# Reading a Nanobody Interface: DUF2250 Domain Protein from *Thermofilum*

## The starting design and how it sits

The target is a DUF2250 domain-containing protein from the archaeon *Thermofilum*; the sequence used here may be one domain of it. The binder is a nanobody of 126 residues. Structures and outcomes alike are computed, by scoring modelled interfaces, and nothing here has been measured in an experiment. Both chains are numbered sequentially from their first residue, so the nanobody numbers do not follow an antibody scheme.

Target sequence: MEELEKILKRNDAESTLILDVLRALTVFGGSLWLSELGDAISRVRLGETGYVFDEKAVLKALKKLSSLGVVSLEEKVRASDKASGEKDFLIRLVSEEARRLLLGDPVINNYYSSIAKQGF

Starting nanobody sequence: QVQLQESGGGLVQAGGSLRLSCAASGNISSIVLTGWYRQAPGKERELVASINDAGLPDYADSVKGRFTISRDNAKNTVYLQMNSLKPEDTAVYYCAAFVVTYAGPYSRIKVVKAYWGQGTQVTVSS

Predicted complex (target, then binder):
């Protein structure tokens, strides 16, 4: 956990992406498919991302989070409009301590305020 | 599916207090935000207070300092404690739960969907 905290204080491109991955996982119930991660991050940030989604950078971030025991990353077949489904990676937030670090996160709070105000 | 049942409304004199309850049942593990809303006759529905799954509250300016939102996870119930009530607080109060779900049965896309209670009347007499 101390390693994750050090990463999140860096304010560079990698640490920003790691934080946005954790934000999206937190908002969307602790799991996301890799193929939807970019859209999920964009929605949590209300469309105000400062970067283009780069799959190589994302995979590097996910592997780092996995090595820290923060997420699990598992290749699976998911349902799709194709009869046999599609291969994808299921990302799960598995660290309660990491979840607690996101308590009071201003980006997450702003997303929730937006949802609540749109109400109808 | 999530079902919400509000209770605790009624008639109270100005300056009085009421406590509203919103009991959730069904597929409740995916609730990320619960809100209290109110609608007075001839007015649009407005957000009063909300509480997220981390327990962090937010309030409309008109109720700050008078109303408190809280949650009891063991009972799956969200409360709105309303103190120092004014006649302008008179409204039907609605509970809404915001739930993370898939957009469709074969979709990989998660969305947030709102479920609403039937409402409970609060009347504050002068």
């Amino acid at each position: 956990m101390e390693e994750l905290e050090k990463i999140l204080k860096r304010n560079d491109a990698e640490s920003t992406l790691i934080l946005d991955v954790l934000r999206a996982l937190t908002v969307f119930g602790g799991s996301l498919w890799l193929s939807e991660l970019g859209d999920a991050i964009s929605r949590v940030r209300l469309g105000e991302t400062g970067y283009v989604f780069d799959e190589k950078a994302v995979l590097k971030a996910l592997k780092k989070l996995s090595s820290l025991g923060v997420v699990s990353l598992e290749e699976k077949v998911r349902a799709s409009d194709k009869a046999s489904g599609e291969k994808d990676f299921l990302i799960r937030l598995v660290s309660e301590e990491a979840r607690r670090l996101l308590l009071g996160d201003p980006v997450i709070n702003n997303y929730y305020s937006s949802i609540a105000k749109q109400g109808f | 599916q999530v079902q919400l049942q509000e209770s605790g409304g009624g008639l109270v004199q100005a300056g009085g207090s009421l406590r509203l309850s919103c009991a959730a049942s069904g597929n409740i593990s995916s609730i990320v935000l619960t809100g209290w809303y109110r609608q007075a006759p001839g007015k649009e529905r407005e957000l009063v207070a909300s509480i997220n799954d981390a327990g962090l509250p937010d309030y409309a300016d008109s109720v700050k300092g008078r109303f408190t939102i809280s949650r009891d996870n063991a009972k799956n119930t969200v409360y709105l404690q309303m103190n120092s009530l004014k006649p302008e607080d008179t409204a039907v109060y609605y509970c809404a739960a915001f739930v993370v779900t898939y957009a469709g049965p074969y979709s990989r896309i998660k969305v947030v969907k709102a479920y609403w209670g039937q409402g409970t009347q609060v009347t504050v007499s002068s």

In the starting model, the nanobody touches the target with all three CDR loops and some framework. In CDR1, V32 and L33 rest on the target's Y112, and L33 also reaches A116. In CDR2, N52 lies against Y112 while D58 hydrogen-bonds to S113. The long CDR3 does much of the work. F98 sits against I115 and G119, V100 meets F28, and V112 meets I115. R108 hydrogen-bonds to S35 but lies close to another positive charge, the target's R78. K110 is the busiest residue: its side chain hydrogen-bonds to S31 and to the backbone of F28 and S31, and its own backbone bonds to R43. Framework residues Y37, L47 and W116 add contacts around A116 and G119.

Each mutant below is compared with the template, meaning the best-scoring design so far. Edits join the template only when a mutant scores above it.

## CDR3 and its neighbours

Q: The first mutant carries V32Y in CDR1, N52L in CDR2, and R108H and K110I in CDR3. How does it compare with the template?

A: It is predicted to be strongly damaging, so the template stays as it is. Y32 gains hydrogen bonds to R99 and to the backbone of T26, but leaves Y112. L52 has no steady contact in place of N52's contact with Y112. H108 loses the hydrogen bond to S35 and only grazes E36 and A79. I110 still meets F28 and adds L32 and E36, yet it gives up the side-chain hydrogen bonds to F28 and S31. A likely reason is that isoleucine, being nonpolar, cannot replace those polar contacts, though four edits arrive together and none can be singled out.

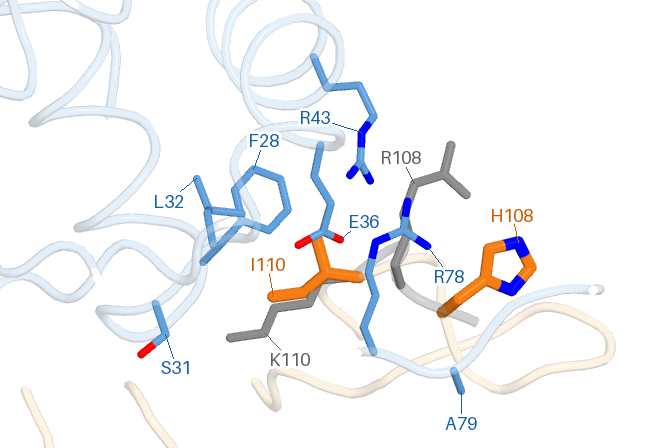
Close-up of K110I and R108H, old side chains gray and new ones orange, with target residues F28, S31, L32, E36, R43, R78 and A79 in blue. Throughout, dashed lines are the polar contacts of just the one model drawn; a bond that most other predictions lack is treated as absent in the text.

Q: The next mutant has one edit, F98V, in CDR3. What does trimming this side chain do?

A: It scores far below the template. F98 touches I115 and G119; V98 touches Y112 instead. Valine is smaller and has no ring, so it probably fills less of this greasy patch. Because the edit stands alone, the predicted loss belongs to it.

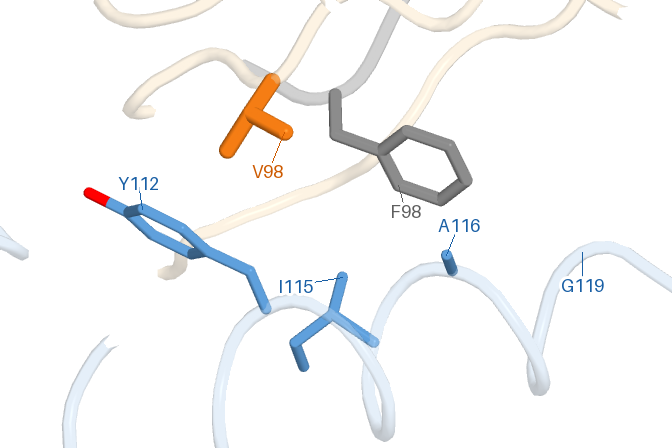
Close-up of F98V, with target residues Y112, I115, A116 and G119.

Q: Now S50W in CDR2 joins Y106L, K110M and V112Y in CDR3. Does the template hold its place?

A: It does: this mutant is predicted to be badly damaging. In the template, S50 only grazes A116 and Y106 only brushes A79 and S80, while K110 holds its network around F28, S31 and R43 and V112 rests on I115. For the mutant, the model never settles on a trustworthy placement, so no new contacts can be read. One inference is that methionine cannot supply lysine's charge and hydrogen bonds, but the share of each edit remains unknown.

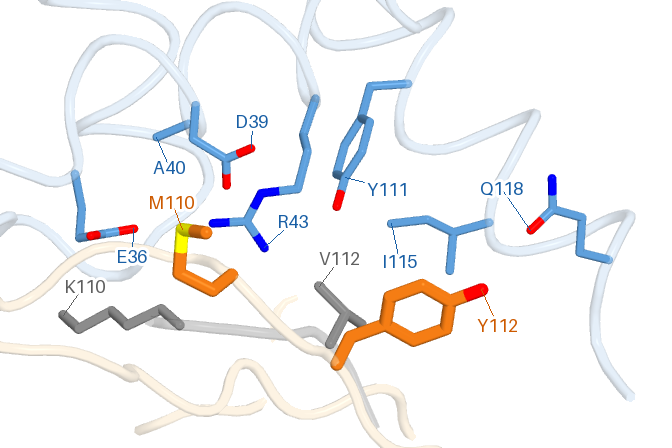
Close-up of K110M and V112Y, the variant laid onto the earlier design's pose, with target residues E36, D39, A40, R43, Y111, I115 and Q118.

Q: Four CDR3 edits come next: Y102L, Y106F, K110W and V111E. Where does this mutant land?

A: Level with the template; the set is tolerated but not adopted. W110 loses the side-chain hydrogen bonds to F28 and S31, yet it lies against F28, L32 and A40, and its backbone bonds to D39 and R43. F106 now rests on A79, S80 and D81, which Y106 only brushed. L102 trades a light touch on W33 for one on E36, and E111 loses a light touch on R43. Elsewhere, V112 reaches F120 and R108 drops its hydrogen bond to S35. The broad aromatic surface of W110 may offset the lost polar contacts, but the gains and losses cannot be assigned to single edits.

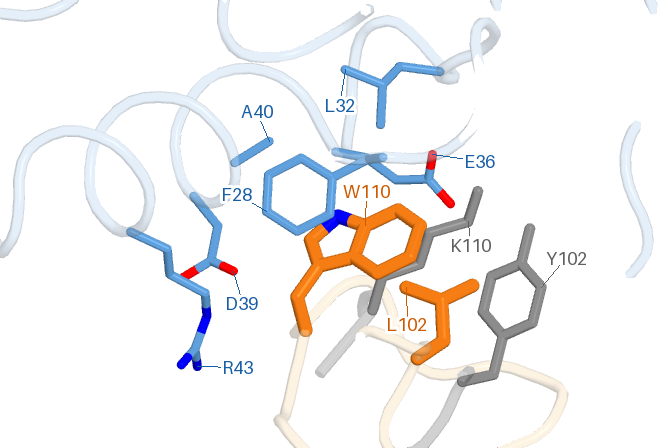
Close-up of K110W and Y102L, the old binder laid onto the new pose, with target residues F28, L32, E36, D39, A40 and R43.

## CDR2 and the helix it faces

Q: D58E, in CDR2, lengthens an acidic side chain by one carbon and keeps its charge. What follows?

A: The edit is predicted to be advantageous, and E58 joins the template. Both the old and the new residue hydrogen-bond to S113, so the direct contact hardly explains the gain. Nearby, L56 now rests on N109. The longer side chain may let the loop settle a little differently, but that is only a guess.

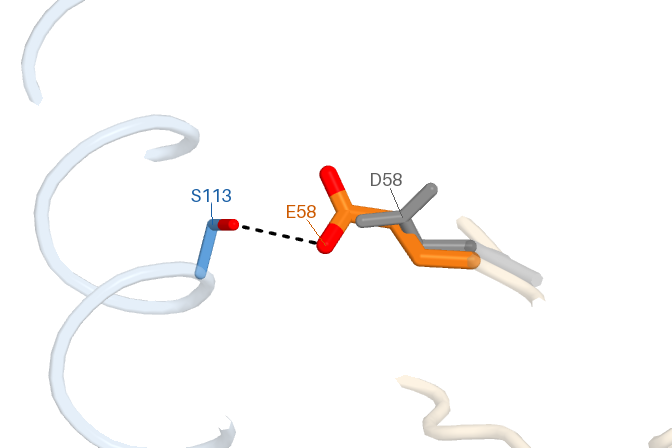
Close-up of D58E, with target residue S113.

Q: What happens when E58Y in CDR2 is paired with R108Y in CDR3?

A: The pair scores about level with the template, which stays unchanged. The binder shifts on the target. Y58 swaps the hydrogen bond to S113 for contact with G104, and Y108 lies on W33 and R78, where R108 had R78 alone and a like charge beside it. L56 gains R100 and L103, and F98 gains Y112, while CDR1 gives up V32's contact with Y112 and L33's with I115 and A116. Removing the repulsion near R78 could help balance the losses, though the shift blurs any simple reading.

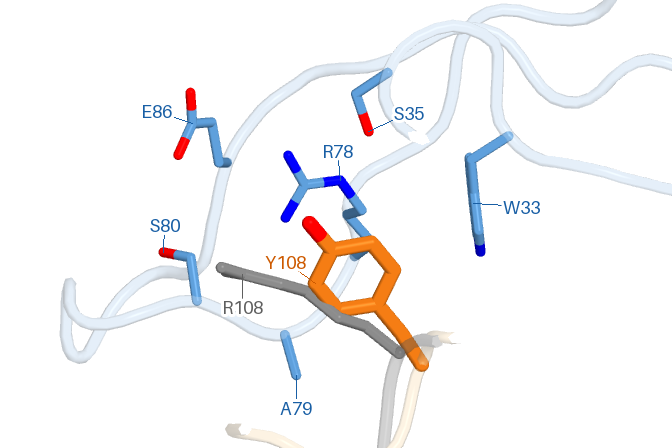
Close-up of R108Y, with target residues W33, S35, R78, A79, S80 and E86.

Q: N52D in CDR2 comes together with I109T in CDR3. How does this mutant fare?

A: It scores above the template, and both edits are carried forward. N52 hydrogen-bonds to N109 and touches Y112; D52 instead forms a salt bridge with R99. Residue 109 only grazes E36 and R43, before and after. The binder shifts again: L56 reaches R100 and F98 reaches Y112 and A116, while V32 and L33 lose some contacts. The plainest inference is that a negative charge suits the positive R99, but I109T has not been tested apart from it.

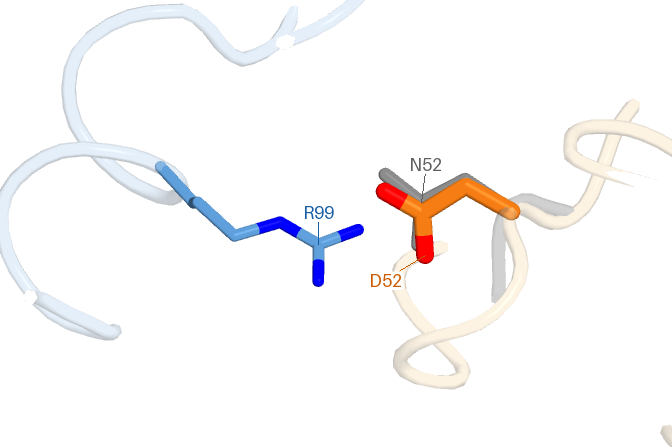
Close-up of N52D, the old binder laid onto the new pose, with target residue R99.

## CDR3 from F98 to R110

Q: This mutant returns position 58 to aspartate with E58D, and adds F98Y, V100A and Y106F in CDR3. Does it match the template?

A: No, it scores below, and the template is kept. D58 hydrogen-bonds to the backbone of G104, where E58 had bonded to N109. Y98 keeps Y112 and I115 but loses A116. A100 still touches F28, and F106 keeps the same three neighbours, A79, S80 and D81. New contacts from L56 to R99 and from Y102 to E36 do not rescue the score. Alanine is smaller than valine and may fill less space beside F28, but any of the four edits could be responsible.

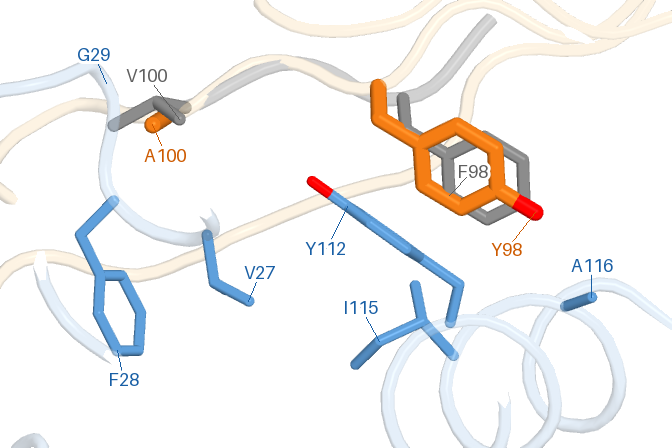
Close-up of F98Y and V100A, with target residues V27, F28, G29, Y112, I115 and A116.

Q: A54V in CDR2 now meets Y102R, K110R and K113R in CDR3. What is the prediction?

A: The set is predicted to be advantageous, and all four edits enter the template. V54 rests on R99, which A54 only grazed, and L56 meets R99 too. R102 forms a salt bridge with E36, where Y102 had no steady contact. R110 keeps the side-chain hydrogen bonds to the backbone of F28 and S31 and adds a salt bridge with E36, though the backbone bond to R43 goes. R113, like K113, only brushes I115. Positive charges facing the negative E36 are a sensible explanation, but the edits are not separated.

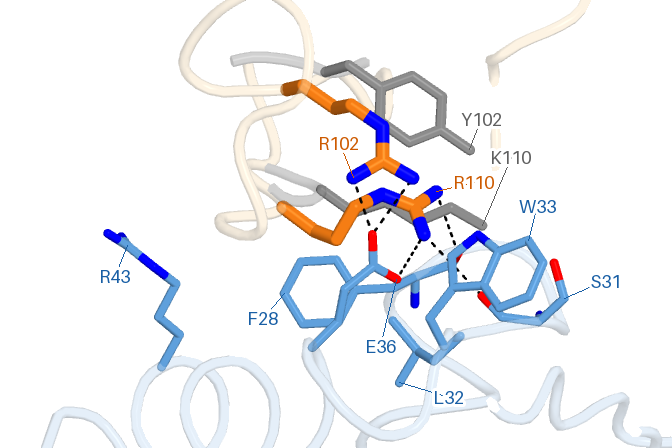
Close-up of K110R and Y102R, with target residues F28, S31, L32, W33, E36 and R43.

Q: Next come V100L, R102L, Y106R and S107N, all in CDR3. Can the template absorb them?

A: The mutant scores far below, so none is kept. L100 still touches F28. L102 has no steady contact, so the salt bridge with E36 is gone. R106 leaves A79, S80 and D81, N107 loses a light touch on E36, and R108 no longer rests on R78. Leucine carries no charge to answer E36, which probably contributes to the drop, alongside the other losses.

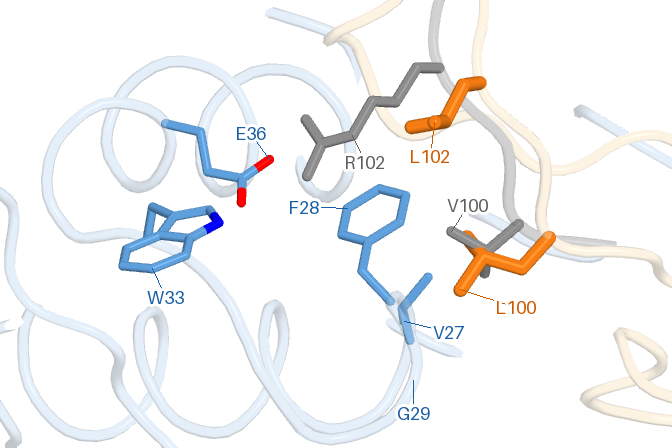
Close-up of V100L and R102L, with target residues V27, F28, G29, W33 and E36.

Q: F98Y is now tested alone. What does the added hydroxyl do?

A: Very little, by prediction: the edit is tolerated, scoring about level, and F98 remains in the template. Y98 still lies against Y112 and I115 but leaves A116. Tyrosine keeps the aromatic ring, which may be why so little changes. It also makes F98Y an unlikely main cause of the earlier loss alongside E58D, V100A and Y106F.

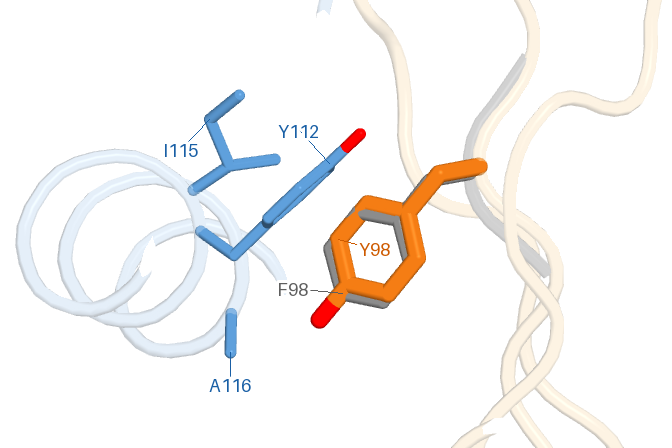
Close-up of F98Y, with target residues Y112, I115 and A116.

Q: R108Y also returns, this time by itself. Is the answer the same as when it came with E58Y?

A: Not this time; the edit is predicted to be damaging, and R108 stays. In the present template, R108 rests on E36 and R78 and forms a salt bridge with E36, a contact absent when the edit was first tried. Y108 touches only A79. Y106 also loses A79, and R110 no longer lies against E36. Losing a positive charge beside E36 is a likely cost, even with R78 close by. The value of an edit depends on the template around it.

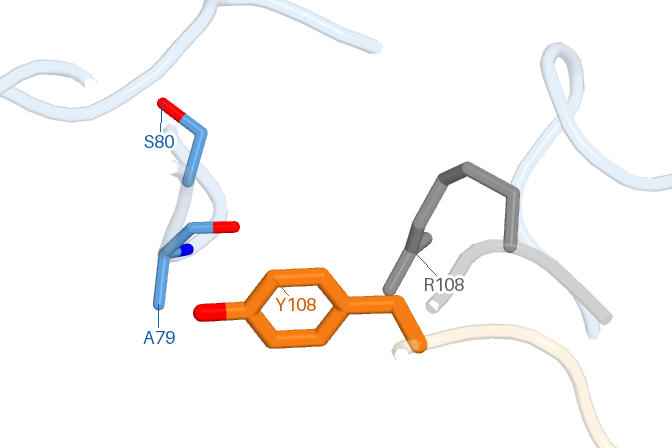
Close-up of R108Y, the old binder laid onto the new pose, with target residues A79 and S80.

## CDR1 and CDR2 alongside CDR3

Q: One edit in CDR1, L33G, joins D53R and L56W in CDR2 and F98R in CDR3. What is the outcome?

A: The mutant is predicted to be severely damaging, and the template stands. G33 loses Y112. D53 had a salt bridge with R99; R53 has no steady contact, and D52 loses its own salt bridge with R99. W56 keeps R100 but not R99 or L103, and R98 keeps Y112 but not I115 or A116. T109 gains a hydrogen bond to D39, which is not enough. Placing a positive charge near the positive R99 probably hurts, though it is one change among four.

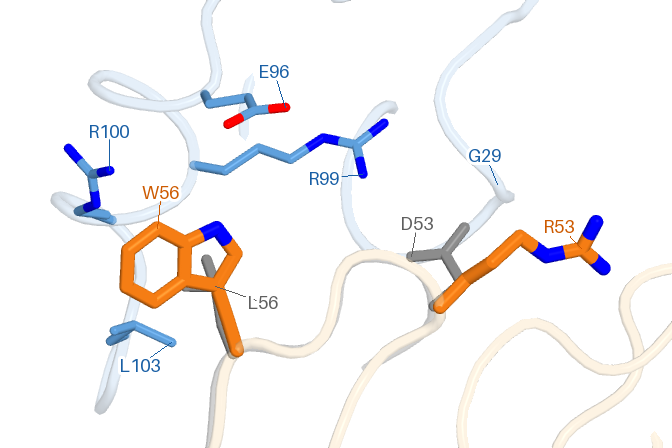
Close-up of L56W and D53R, with target residues G29, E96, R99, R100 and L103.

Q: L33I, P57V, Y106F and S107G span all three CDRs. Do these modest-looking swaps pass?

A: They score far below the template, and none is adopted. I33 loses Y112, V57 loses a slight touch on L103, and G107 loses one on E36. F106 leaves A79, S80 and D81 for F28, D39, A40 and R43. In CDR2, D52 loses its salt bridge with R99, L56 loses R99, and E58 loses L103. The lost charge pairing with R99 is a plausible part of the cost, but which edit brings it about is unclear.

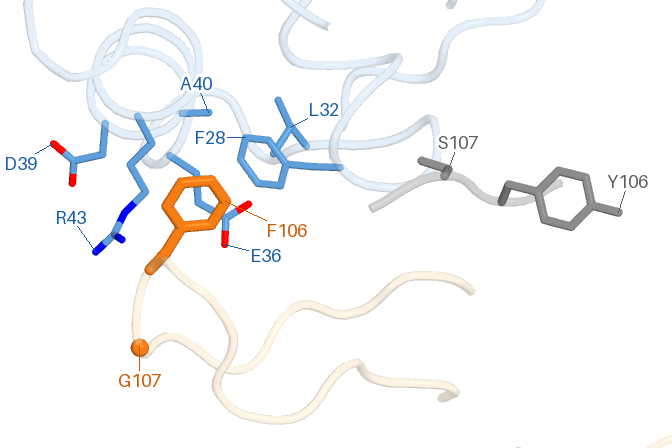
Close-up of Y106F and S107G, the old binder laid onto the new pose, with target residues F28, L32, E36, D39, A40 and R43.

Q: What does the model make of L33F in CDR1 with Y106N in CDR3?

A: It places the pair below the template, which is unchanged. F33 still rests on Y112, as L33 did. N106 has no steady contact, so A79, S80 and D81 are left uncovered, while V112 gains I115. Asparagine is smaller than tyrosine and lacks its ring, so the loss at position 106 is the likelier reason, but L33F is not cleared.

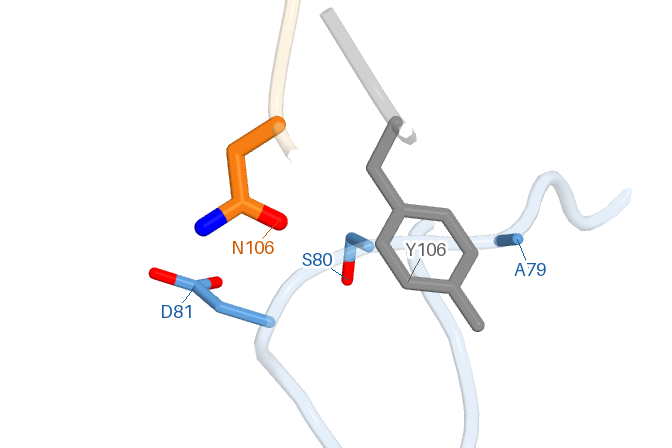
Close-up of Y106N, with target residues A79, S80 and D81.

Q: F98M and Y106F, both in CDR3, come next. Does a flexible greasy side chain stand in for F98?

A: The mutant scores below the template, so F98 and Y106 stay. M98 touches the same residues as F98: Y112, I115 and A116. F106, however, loses A79, S80 and D81, and R110 no longer rests on E36. V112 gains I115. Methionine has no aromatic ring, which may matter, but the visible losses lie around position 106 and the two edits are not separated.

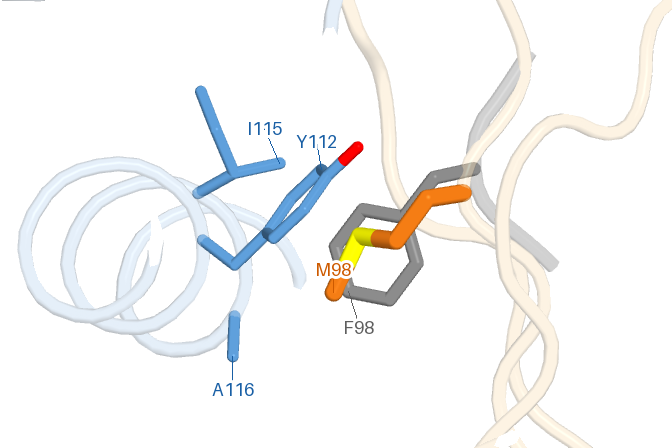
Close-up of F98M, with target residues Y112, I115 and A116.

Q: V32F is a single edit in CDR1. How does the larger side chain do?

A: It is predicted to be strongly damaging, and V32 is retained. V32 only grazes V27, G29 and Y112, whereas F32 lies firmly against G29. The one listed loss is F98's contact with A116. Phenylalanine's bulk may disturb the fit, but these contacts do not account for so large a drop.

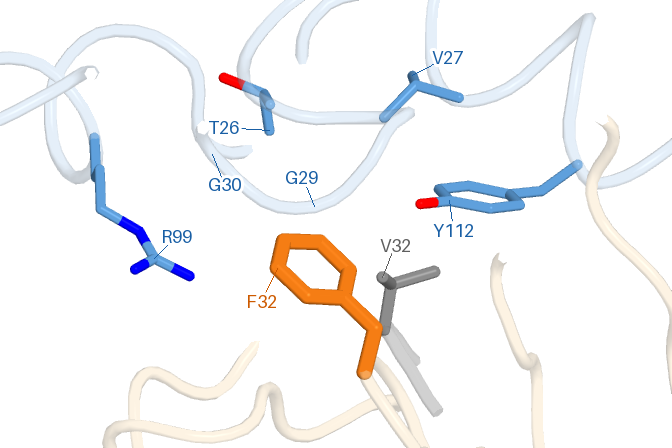
Close-up of V32F, with target residues T26, V27, G29, G30, R99 and Y112.

Q: Finally, L33F in CDR1 joins E58D in CDR2, and Y106T and T109L in CDR3. Where does this mutant score?

A: Below the template, so nothing changes. F33 keeps Y112. E58 had rested on L103 and hydrogen-bonded to the backbone of G104; D58 has no steady contact. T106 leaves A79, S80 and D81, L109 swaps R43 for D39, and D52 loses its salt bridge with R99. Aspartate's shorter reach may explain the loss at 58, but four edits share the result.

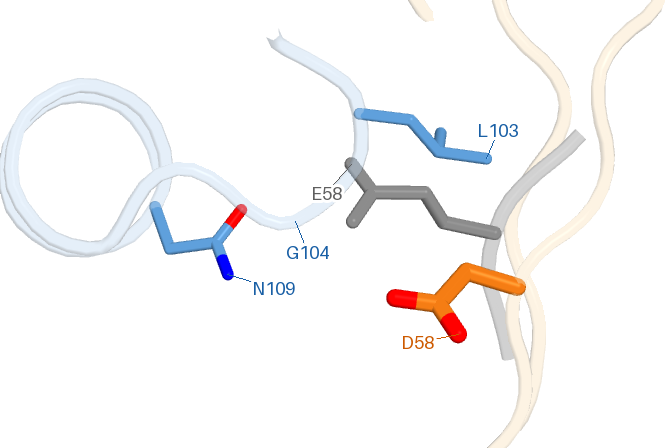
Close-up of E58D, with target residues L103, G104 and N109.

## The whole interface

The best-scoring design is the template that has stood since A54V, Y102R, K110R and K113R joined D58E, N52D and I109T. It is predicted to score far above the starting design, and the model is confident of its interface. Whether it binds in reality is unknown.

Final nanobody sequence: QVQLQESGGGLVQAGGSLRLSCAASGNISSIVLTGWYRQAPGKERELVASIDDVGLPEYADSVKGRFTISRDNAKNTVYLQMNSLKPEDTAVYYCAAFVVTRAGPYSRTRVVRAYWGQGTQVTVSS

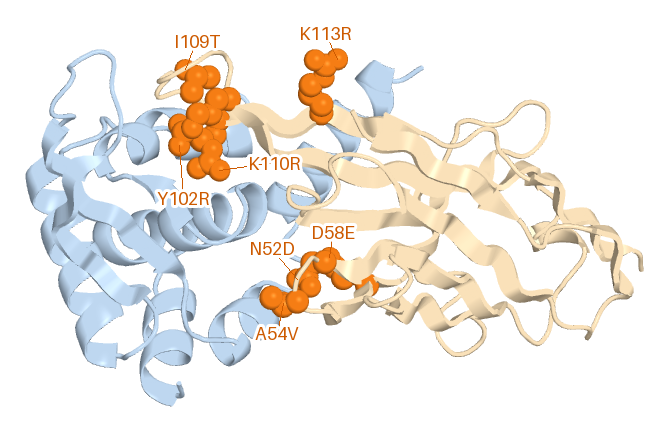
The whole final complex, target pale blue and binder pale orange, with the side chains that differ from the start as orange spheres.

## What this target wants from a binder

The predictions favor matching charge to charge. Around the target's R99, CDR2 does best with acids: D52 and D53 both form salt bridges there in the final model, while V54 and L56 add greasy contact. Around E36, CDR3 does best with positive side chains at 102, 108 and 110. The evidence for R108 is the cleanest, since R108Y alone scores lower in the later template; R102 and R110 arrived with other edits.

Position 98 wants an aromatic ring against Y112 and I115. Tyrosine alone is tolerated there, and valine alone is strongly damaging. Position 58 favors glutamate over aspartate, on the strength of one isolated edit, although its partner on the target changes as the binder shifts. Position 32 favors the small valine over phenylalanine.

Other lessons are softer. Y106 covers A79, S80 and D81, and L33 meets Y112; no replacement at either has scored above the template, but none was tested alone. V100 sits on F28, and its edits are equally entangled with others.

What to avoid, on these predictions, is a positive charge in CDR2 facing R99, an uncharged side chain at 108 once its salt bridge with E36 has formed, a small side chain at 98, and added aromatic bulk at 32.